Client: What does the starting design look like, and how does it sit?

Consultant: It is a nanobody against the penicillinase repressor from Planctomycetia, or possibly one domain of it. Which sequences do you have?

Client: The target is MPEIDIDVTDTELSVLEILWAHPEGIAVREIVLKLYGRHEHSLHGGVKSFLDRLLEKGLVAVDKSGFAHRFSAVLDRQEFVGLQLKKMAESHFGGSLAPMLLSLVDQVKLSEKQRASIEKIIKNIKD

The starting nanobody is QVQLQESGGGLEQPGGSLRLSCATSGVTSNAKLLGWYRQAPGKQRELVATFVNGRRKIYADFVEGRFTISRDNAKNTVYLQMNGLRPEDTAVYYCHARVFNWLDLDLSNYWGQGTQVTVSS

Co-folded model of the target and the binder:
Amino acid sequence: MPEIDIDVTDTELSVLEILWAHPEGIAVREIVLKLYGRHEHSLHGGVKSFLDRLLEKGLVAVDKSGFAHRFSAVLDRQEFVGLQLKKMAESHFGGSLAPMLLSLVDQVKLSEKQRASIEKIIKNIKD
Amino acid sequence: QVQLQESGGGLEQPGGSLRLSCATSGVTSNAKLLGWYRQAPGKQRELVATFVNGRRKIYADFVEGRFTISRDNAKNTVYLQMNGLRPEDTAVYYCHARVFNWLDLDLSNYWGQGTQVTVSS
């Protein structure tokens, strides 16, 4: 499998959203139907191209064992978002998640419940 | 930490069989990939077979139904059953894990030291 590349286009993200809804895998025809509401030969080629790019990025796996090839996401949505947040921290906060999180906490007004929840999470970090 | 230890490589005749084993430790439920790669002399390391998210089995096209990946969770071991061996299967076979780490929000790759498989021509 290639190294993970999380730089995706809006269209590639739309395909990933469909794959996250079908964790056991989904065929190209079904992806076309979910993206466009219909299936046409010309749409099949476009979706296959998006899937090929996602395969090259290591974000999608293909199971070729059945009659139709079935595509699935390698990362779930929260894992993908986690990598996006880490990339943002690298670009703007020196690669550290802690300053990024502290910046967000300083900017928002937290309820006492929200504050307690964050404090509990921080206490469970042992380093 | 994560440790991967291969065994079961050796010398075989064309058409023969080998079973590779990978003893794993420290591999969490967050393993996105757990399986086998190989590297032949002068070539890039390439996927052979892997579990994706502990469920779906993915095989490289060159496997052509000859190899089967399996696992025994009680023994923390992943296997590669290799049948119908060919001289082009000669390579070092590596156990591989790709793990998502929630603390770092990052993916890490772990490799064993490899086991040699040689198929005589």

Consultant: I number sequentially along each chain, without an antibody scheme. All structures and outcomes here are computed predictions, not laboratory measurements.

The binder's CDR3 lies along the target helix bearing Glu79, Leu83 and Lys86, while CDR2 meets the strand carrying Ala61 and Asp63. In CDR1, Lys32 pairs with target Glu79. Binder Leu33, Tyr37 and Arg98 gather around the target's N-terminus.

Client: What does the first round, L105I in CDR3, do?

Consultant: It is predicted to be helpful, and becomes the incumbent, the best design so far. Leucine rests against target Gly82 and Leu97. Isoleucine keeps both and adds packing and a backbone hydrogen bond with Lys86. Branching nearer the backbone may settle the loop against the helix.

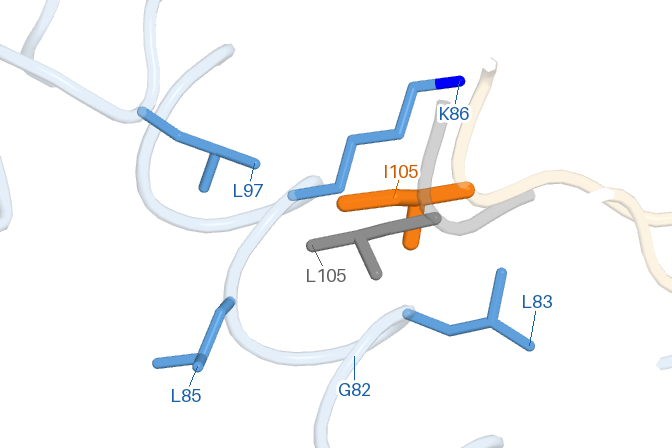
L105I beside target Gly82, Leu83, Lys86 and Leu97, with the old side chain gray, the new one orange and target residues blue. Here and below, any dashes link polar atoms that lie close in one sampled model; the text counts only contacts that most of the models share.

Client: How about R98G, D104L and D106S, all in CDR3?

Consultant: That set is predicted to be harmful, so the incumbent stays. Glycine gives up Arg98's hydrogen bond to the target's Pro2 backbone and its salt bridge with Glu3. Serine loses Asp106's salt bridge with target Lys86, though Leu104 preserves the backbone bond there. Losing two charge pairs could outweigh the packing gained elsewhere.

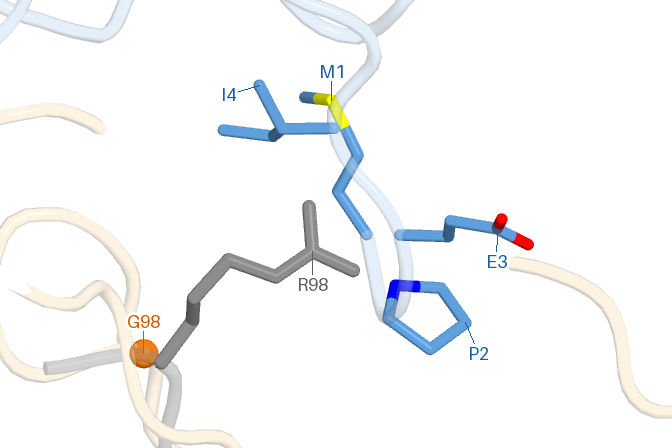
R98G near target Met1, Pro2, Glu3 and Ile4.

Client: And K57T in CDR2?

Consultant: Harmless, by prediction, but no gain, so it is not kept. Lysine and threonine both only graze target Asp63, which suggests the positive charge contributes little. Binder Ile105 also slips off target Leu97 without evident cost.

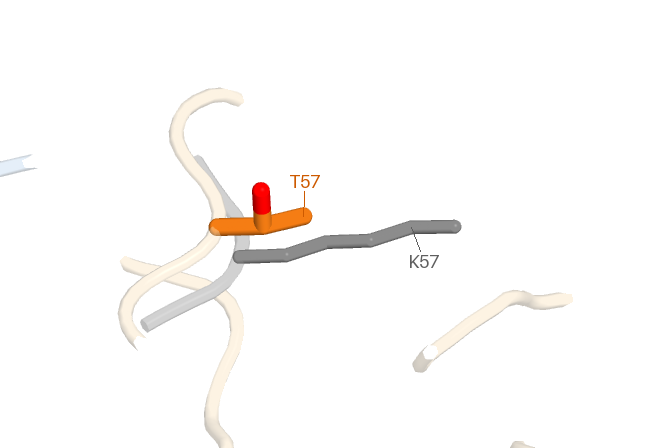
K57T, with no target residue near enough to be drawn.

Client: What happens with F100Y, I105F and L107F in CDR3?

Consultant: Together they are predicted to be very harmful, and are dropped. In the incumbent, Phe100 lies on target Glu79 and Leu83, Ile105 against the same helix, and Leu107 on Ile4 and Leu75. The variant cannot be placed reliably. Three larger side chains may crowd this surface, but none can be singled out.

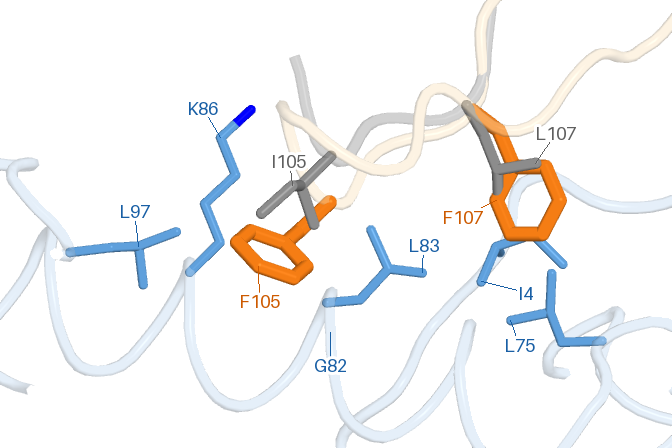
I105F and L107F laid onto the earlier design's pose, near target Ile4, Leu75, Gly82, Leu83, Lys86 and Leu97.

Client: What about N53E, R56Y and K57I in CDR2?

Consultant: This round is predicted to be severely harmful, and the incumbent stands. It removes Asn53, which hydrogen-bonds to the target backbone at Ala73 and Val74, Arg56, which pairs with Asp63, and the lightly engaged Lys57. No dependable pose emerges. Glutamate cannot donate hydrogen bonds as asparagine does, which may be part of the trouble.

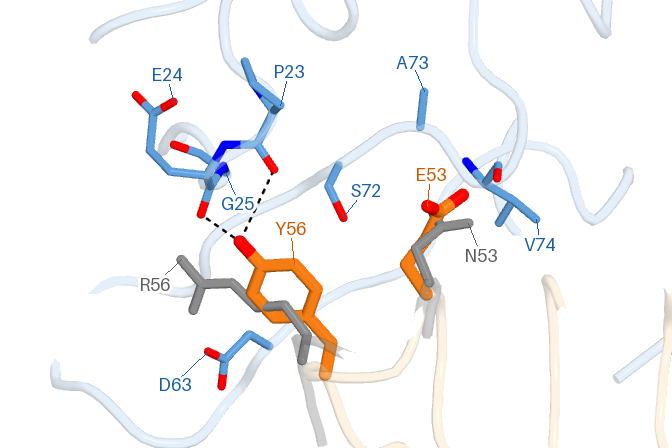
R56Y and N53E near target Glu24, Asp63, Ser72, Ala73 and Val74.

Client: And F100Y by itself?

Consultant: That swap is predicted to be very harmful and is discarded. Tyrosine still lies on target Glu79 and Leu83, but binder Asn53 loses its bond to Ala73 and Ile105 leaves Leu97. Those changes hardly explain so large a drop. Perhaps the added hydroxyl is poorly accommodated.

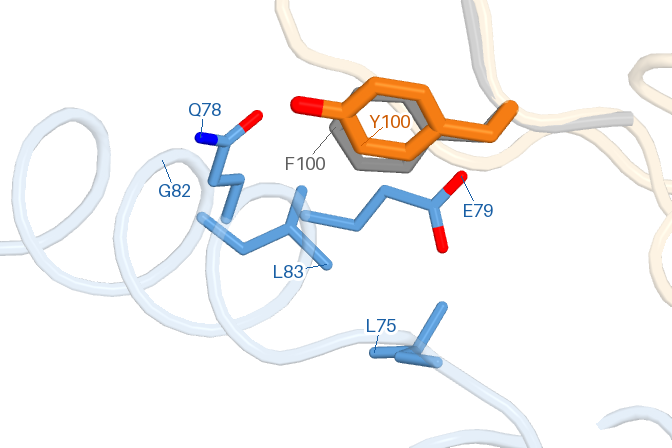
F100Y among target Leu75, Gln78, Glu79, Gly82 and Leu83.

Client: How do R56L and K57T in CDR2 fare with D104T in CDR3?

Consultant: The combination is predicted to be helpful and becomes the incumbent. Arg56 offers a salt bridge to target Asp63 and a bond to the Glu24 backbone, but sits near the like-charged Arg70. Leucine trades all that for packing on Asp63 and Ser72. Thr57 now makes a backbone hydrogen bond with Asp63, Thr104 retains the one with Lys86, and binder Arg55 reaches target Pro23. Relieving repulsion may let CDR2 settle closer, though no single swap can take the credit.

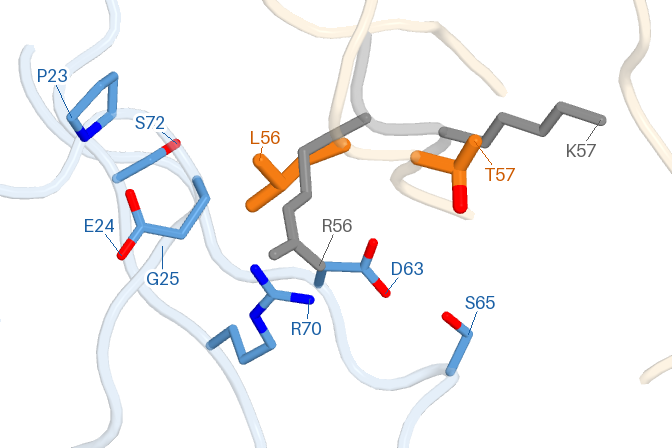
R56L and K57T near target Pro23, Glu24, Asp63, Arg70 and Ser72.

Client: What does F100W do in CDR3?

Consultant: It is predicted to be harmless, with no advantage, so phenylalanine stays. Tryptophan keeps target Glu79 and Leu83 and extends to Leu75. A bigger ring apparently fits, so bulk alone is unlikely to explain the tyrosine result.

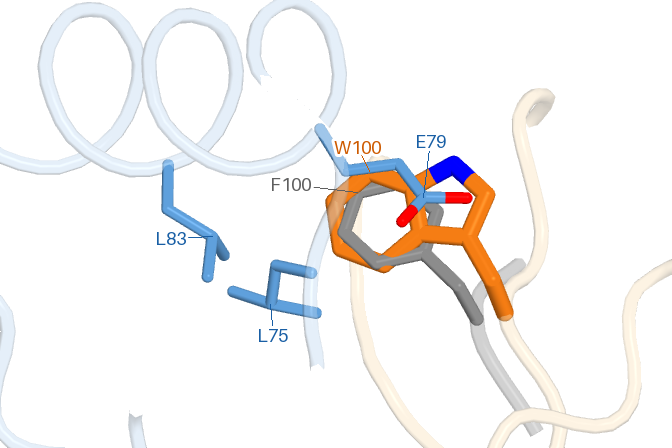
F100W beside target Leu75, Glu79 and Leu83.

Client: And I58L in CDR2?

Consultant: The prediction is neutral, and the incumbent is unchanged. Isoleucine touches target Met1 and Ala61, whereas leucine touches only Met1. The Ala61 contact seems dispensable.

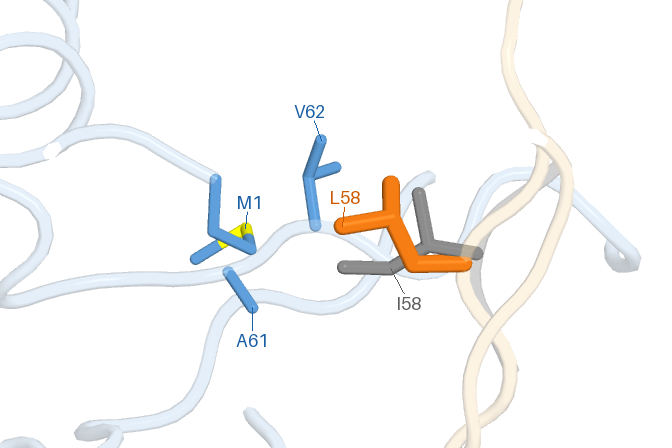
I58L near target Met1, Ala61 and Val62.

Client: Suppose CDR3 takes F100W, I105D and L107Y?

Consultant: That is predicted to be highly harmful and goes no further. The variant finds no trustworthy pose. Since tryptophan is tolerated alone, suspicion falls on the other two swaps. Aspartate puts a charge where Ile105 lies against target Gly82, Leu83 and Lys86, and tyrosine may be too large for Leu107's place on Ile4 and Leu75.

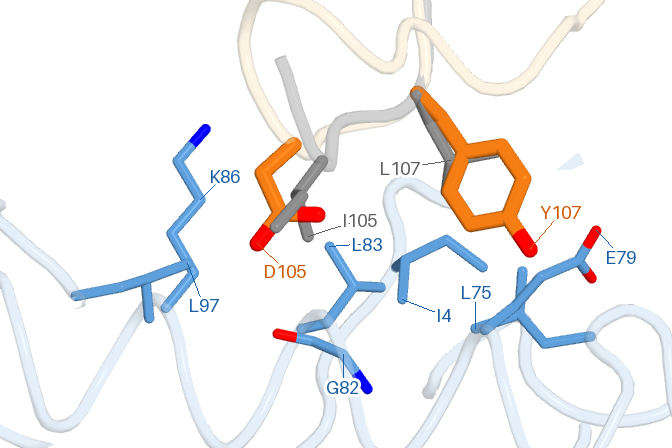
I105D and L107Y laid onto the earlier design's pose, near target Ile4, Leu75, Gly82, Leu83 and Lys86.

Client: What about N53S in CDR2?

Consultant: Serine is predicted to be harmful, so asparagine remains. Asn53 bonds to the target backbone at both Ala73 and Val74, while serine holds only Val74. Binder Thr57 also loses its backbone bond with target Asp63. The longer amide probably spans two anchor points that a hydroxyl cannot.

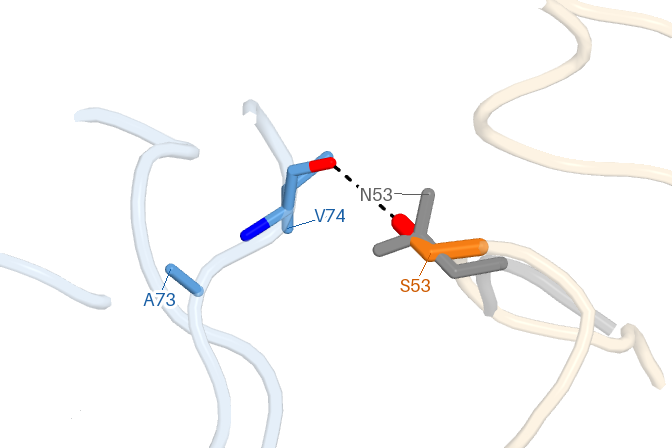
N53S beside target Ala73 and Val74.

Client: Now L33M in CDR1, with T57S and F100W?

Consultant: These are predicted to be harmful together and are set aside. Met33 touches target Met1 just as leucine does, and Trp100 again adds Leu75. Ser57, however, loses the backbone bond with Asp63, and binder Leu56 leaves target Ser72. A loosened CDR2 is a plausible cause, though this round does not isolate it.

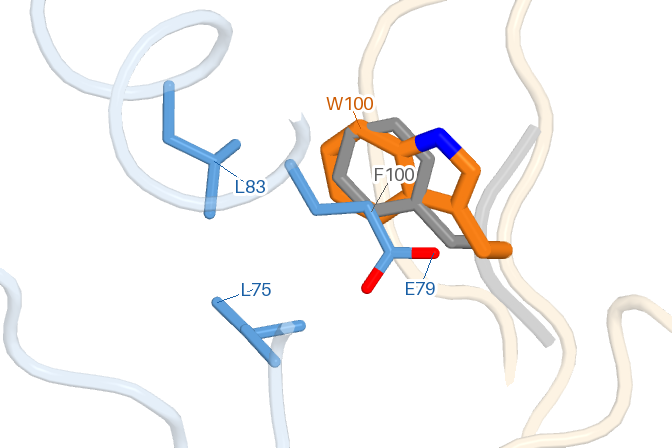
F100W near target Leu75, Glu79 and Leu83.

Client: How do L33F, V52I and L56Y do across CDR1 and CDR2?

Consultant: The trio is predicted to be harmful, leaving the incumbent in place. Phe33 shifts from target Met1 to Ile4 and Val74, and Ile52 keeps valine's contacts with Ala61 and Val74. Tyr56 adds Ala61, Val62 and a hydrogen bond to Ser72. Yet the binder loses its Asn53 bond to Ala73, its Thr57 bond to Asp63 and its Arg55 packing on Pro23. The extra bulk may displace the loop.

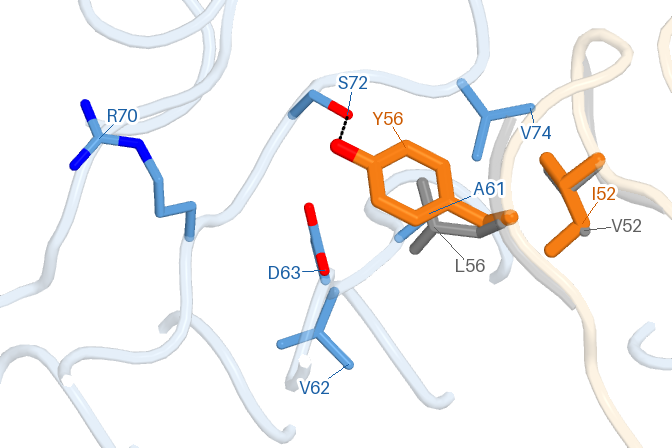
L56Y and V52I, with the old binder laid onto the new pose, near target Ala61, Val62, Asp63, Ser72 and Val74.

Client: And L33M with D106G and L107N?

Consultant: This set is predicted to be very harmful and is not adopted. Met33 stays on target Met1, but glycine removes the salt bridge with Lys86, and Asn107 only brushes Ile4 and Leu75, where leucine packs. Binder Thr57 loses its backbone bond too. A polar amide probably suits that greasy patch poorly, although the swaps cannot be separated.

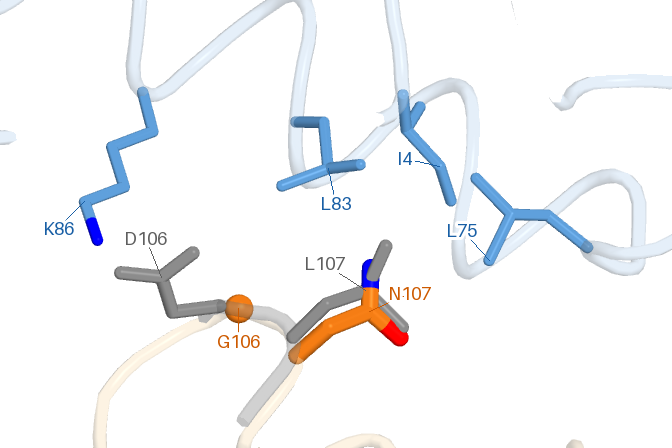
L107N and D106G near target Ile4, Leu75, Leu83 and Lys86.

Client: What does I58V do in CDR2?

Consultant: Valine is predicted to be helpful and is carried forward as the new incumbent. Where isoleucine packs on target Met1 and Ala61, valine merely skims them and Val62. Meanwhile, Leu47 in the binder's framework gains contact with Met1. The smaller side chain may make room for the target's N-terminus, which the same-sized leucine would not.

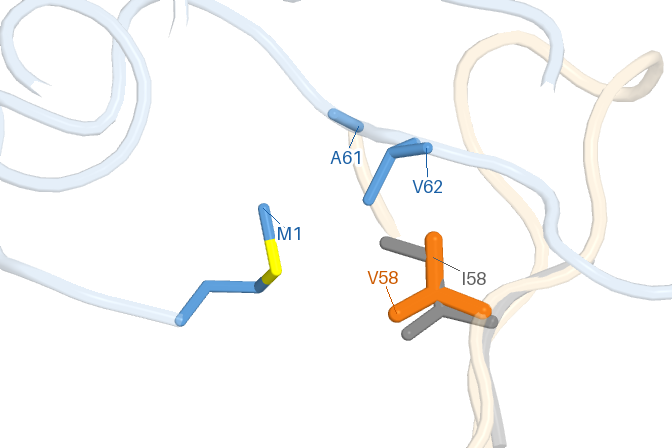
I58V near target Met1, Ala61 and Val62.

Client: What about R98P, F100L and I105K in CDR3?

Consultant: They are predicted to be strongly harmful, so the incumbent holds. No reliable pose is found. Proline cannot supply Arg98's bond to target Pro2, leucine removes the ring lying on Glu79 and Leu83, and Lys105 would bring a positive charge beside target Lys86. Any of these could contribute.

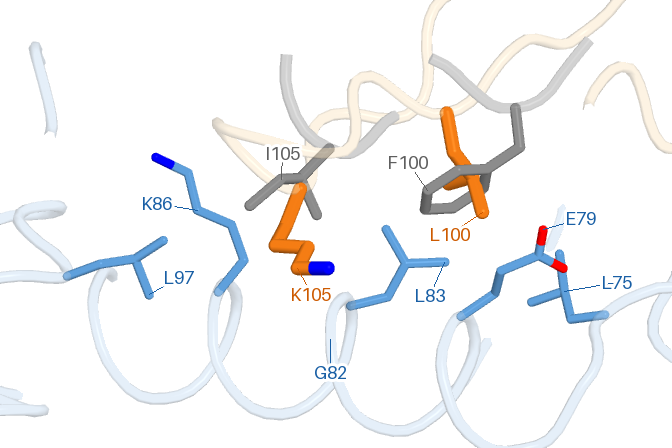
I105K and F100L near target Glu79, Gly82, Leu83, Lys86 and Leu97.

Client: And D106F in CDR3?

Consultant: It is predicted to be harmful and is left out. Aspartate forms a salt bridge with target Lys86, which phenylalanine hardly reaches. This lone swap suggests the charge pair matters, consistent with the rounds that put serine or glycine here.

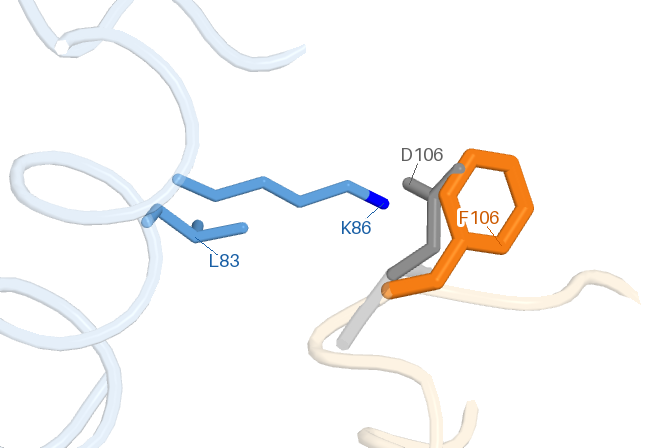
D106F beside target Leu83 and Lys86.

Client: Which design comes out best overall?

Consultant: The one carrying R56L, K57T, I58V, D104T and L105I. It is predicted to be far better than the start, with a confidently modelled interface.

Its sequence is QVQLQESGGGLEQPGGSLRLSCATSGVTSNAKLLGWYRQAPGKQRELVATFVNGRLTVYADFVEGRFTISRDNAKNTVYLQMNGLRPEDTAVYYCHARVFNWLTIDLSNYWGQGTQVTVSS

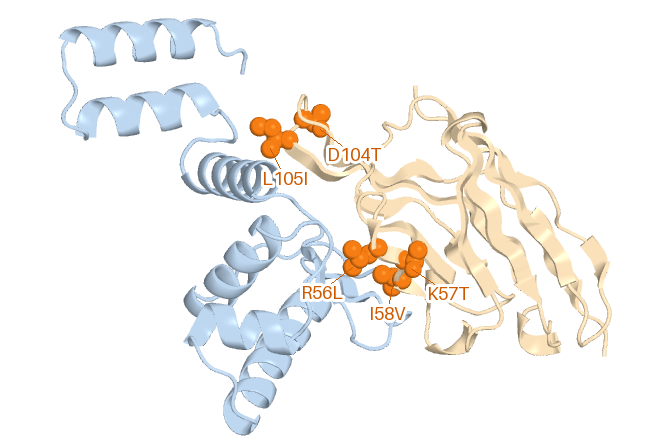
The final complex, with the target pale blue, the binder pale orange and side chains that differ from the start as orange spheres.

Client: So what does this target want from a binder?

Consultant: Along the target helix, the predictions favor a CDR3 with phenylalanine or tryptophan at 100, isoleucine at 105 and aspartate at 106 facing target Lys86, plus leucine at 107 on Ile4 and Leu75. In CDR2 they favor asparagine at 53 for its backbone bonds and a small valine at 58, with leucine at 56 and threonine at 57 supported only as part of a combination. Binder Lys32, Tyr37, Asp61, Arg98 and Trp102 hold contacts from start to finish, but none is tested alone.

The predictions disfavor tyrosine at 100, serine at 53 and loss of the charge at 106. On the weaker evidence of combined swaps, they also argue against charged or aromatic residues at 105, polar or aromatic ones at 107, and added bulk that costs CDR2 its hydrogen bonds.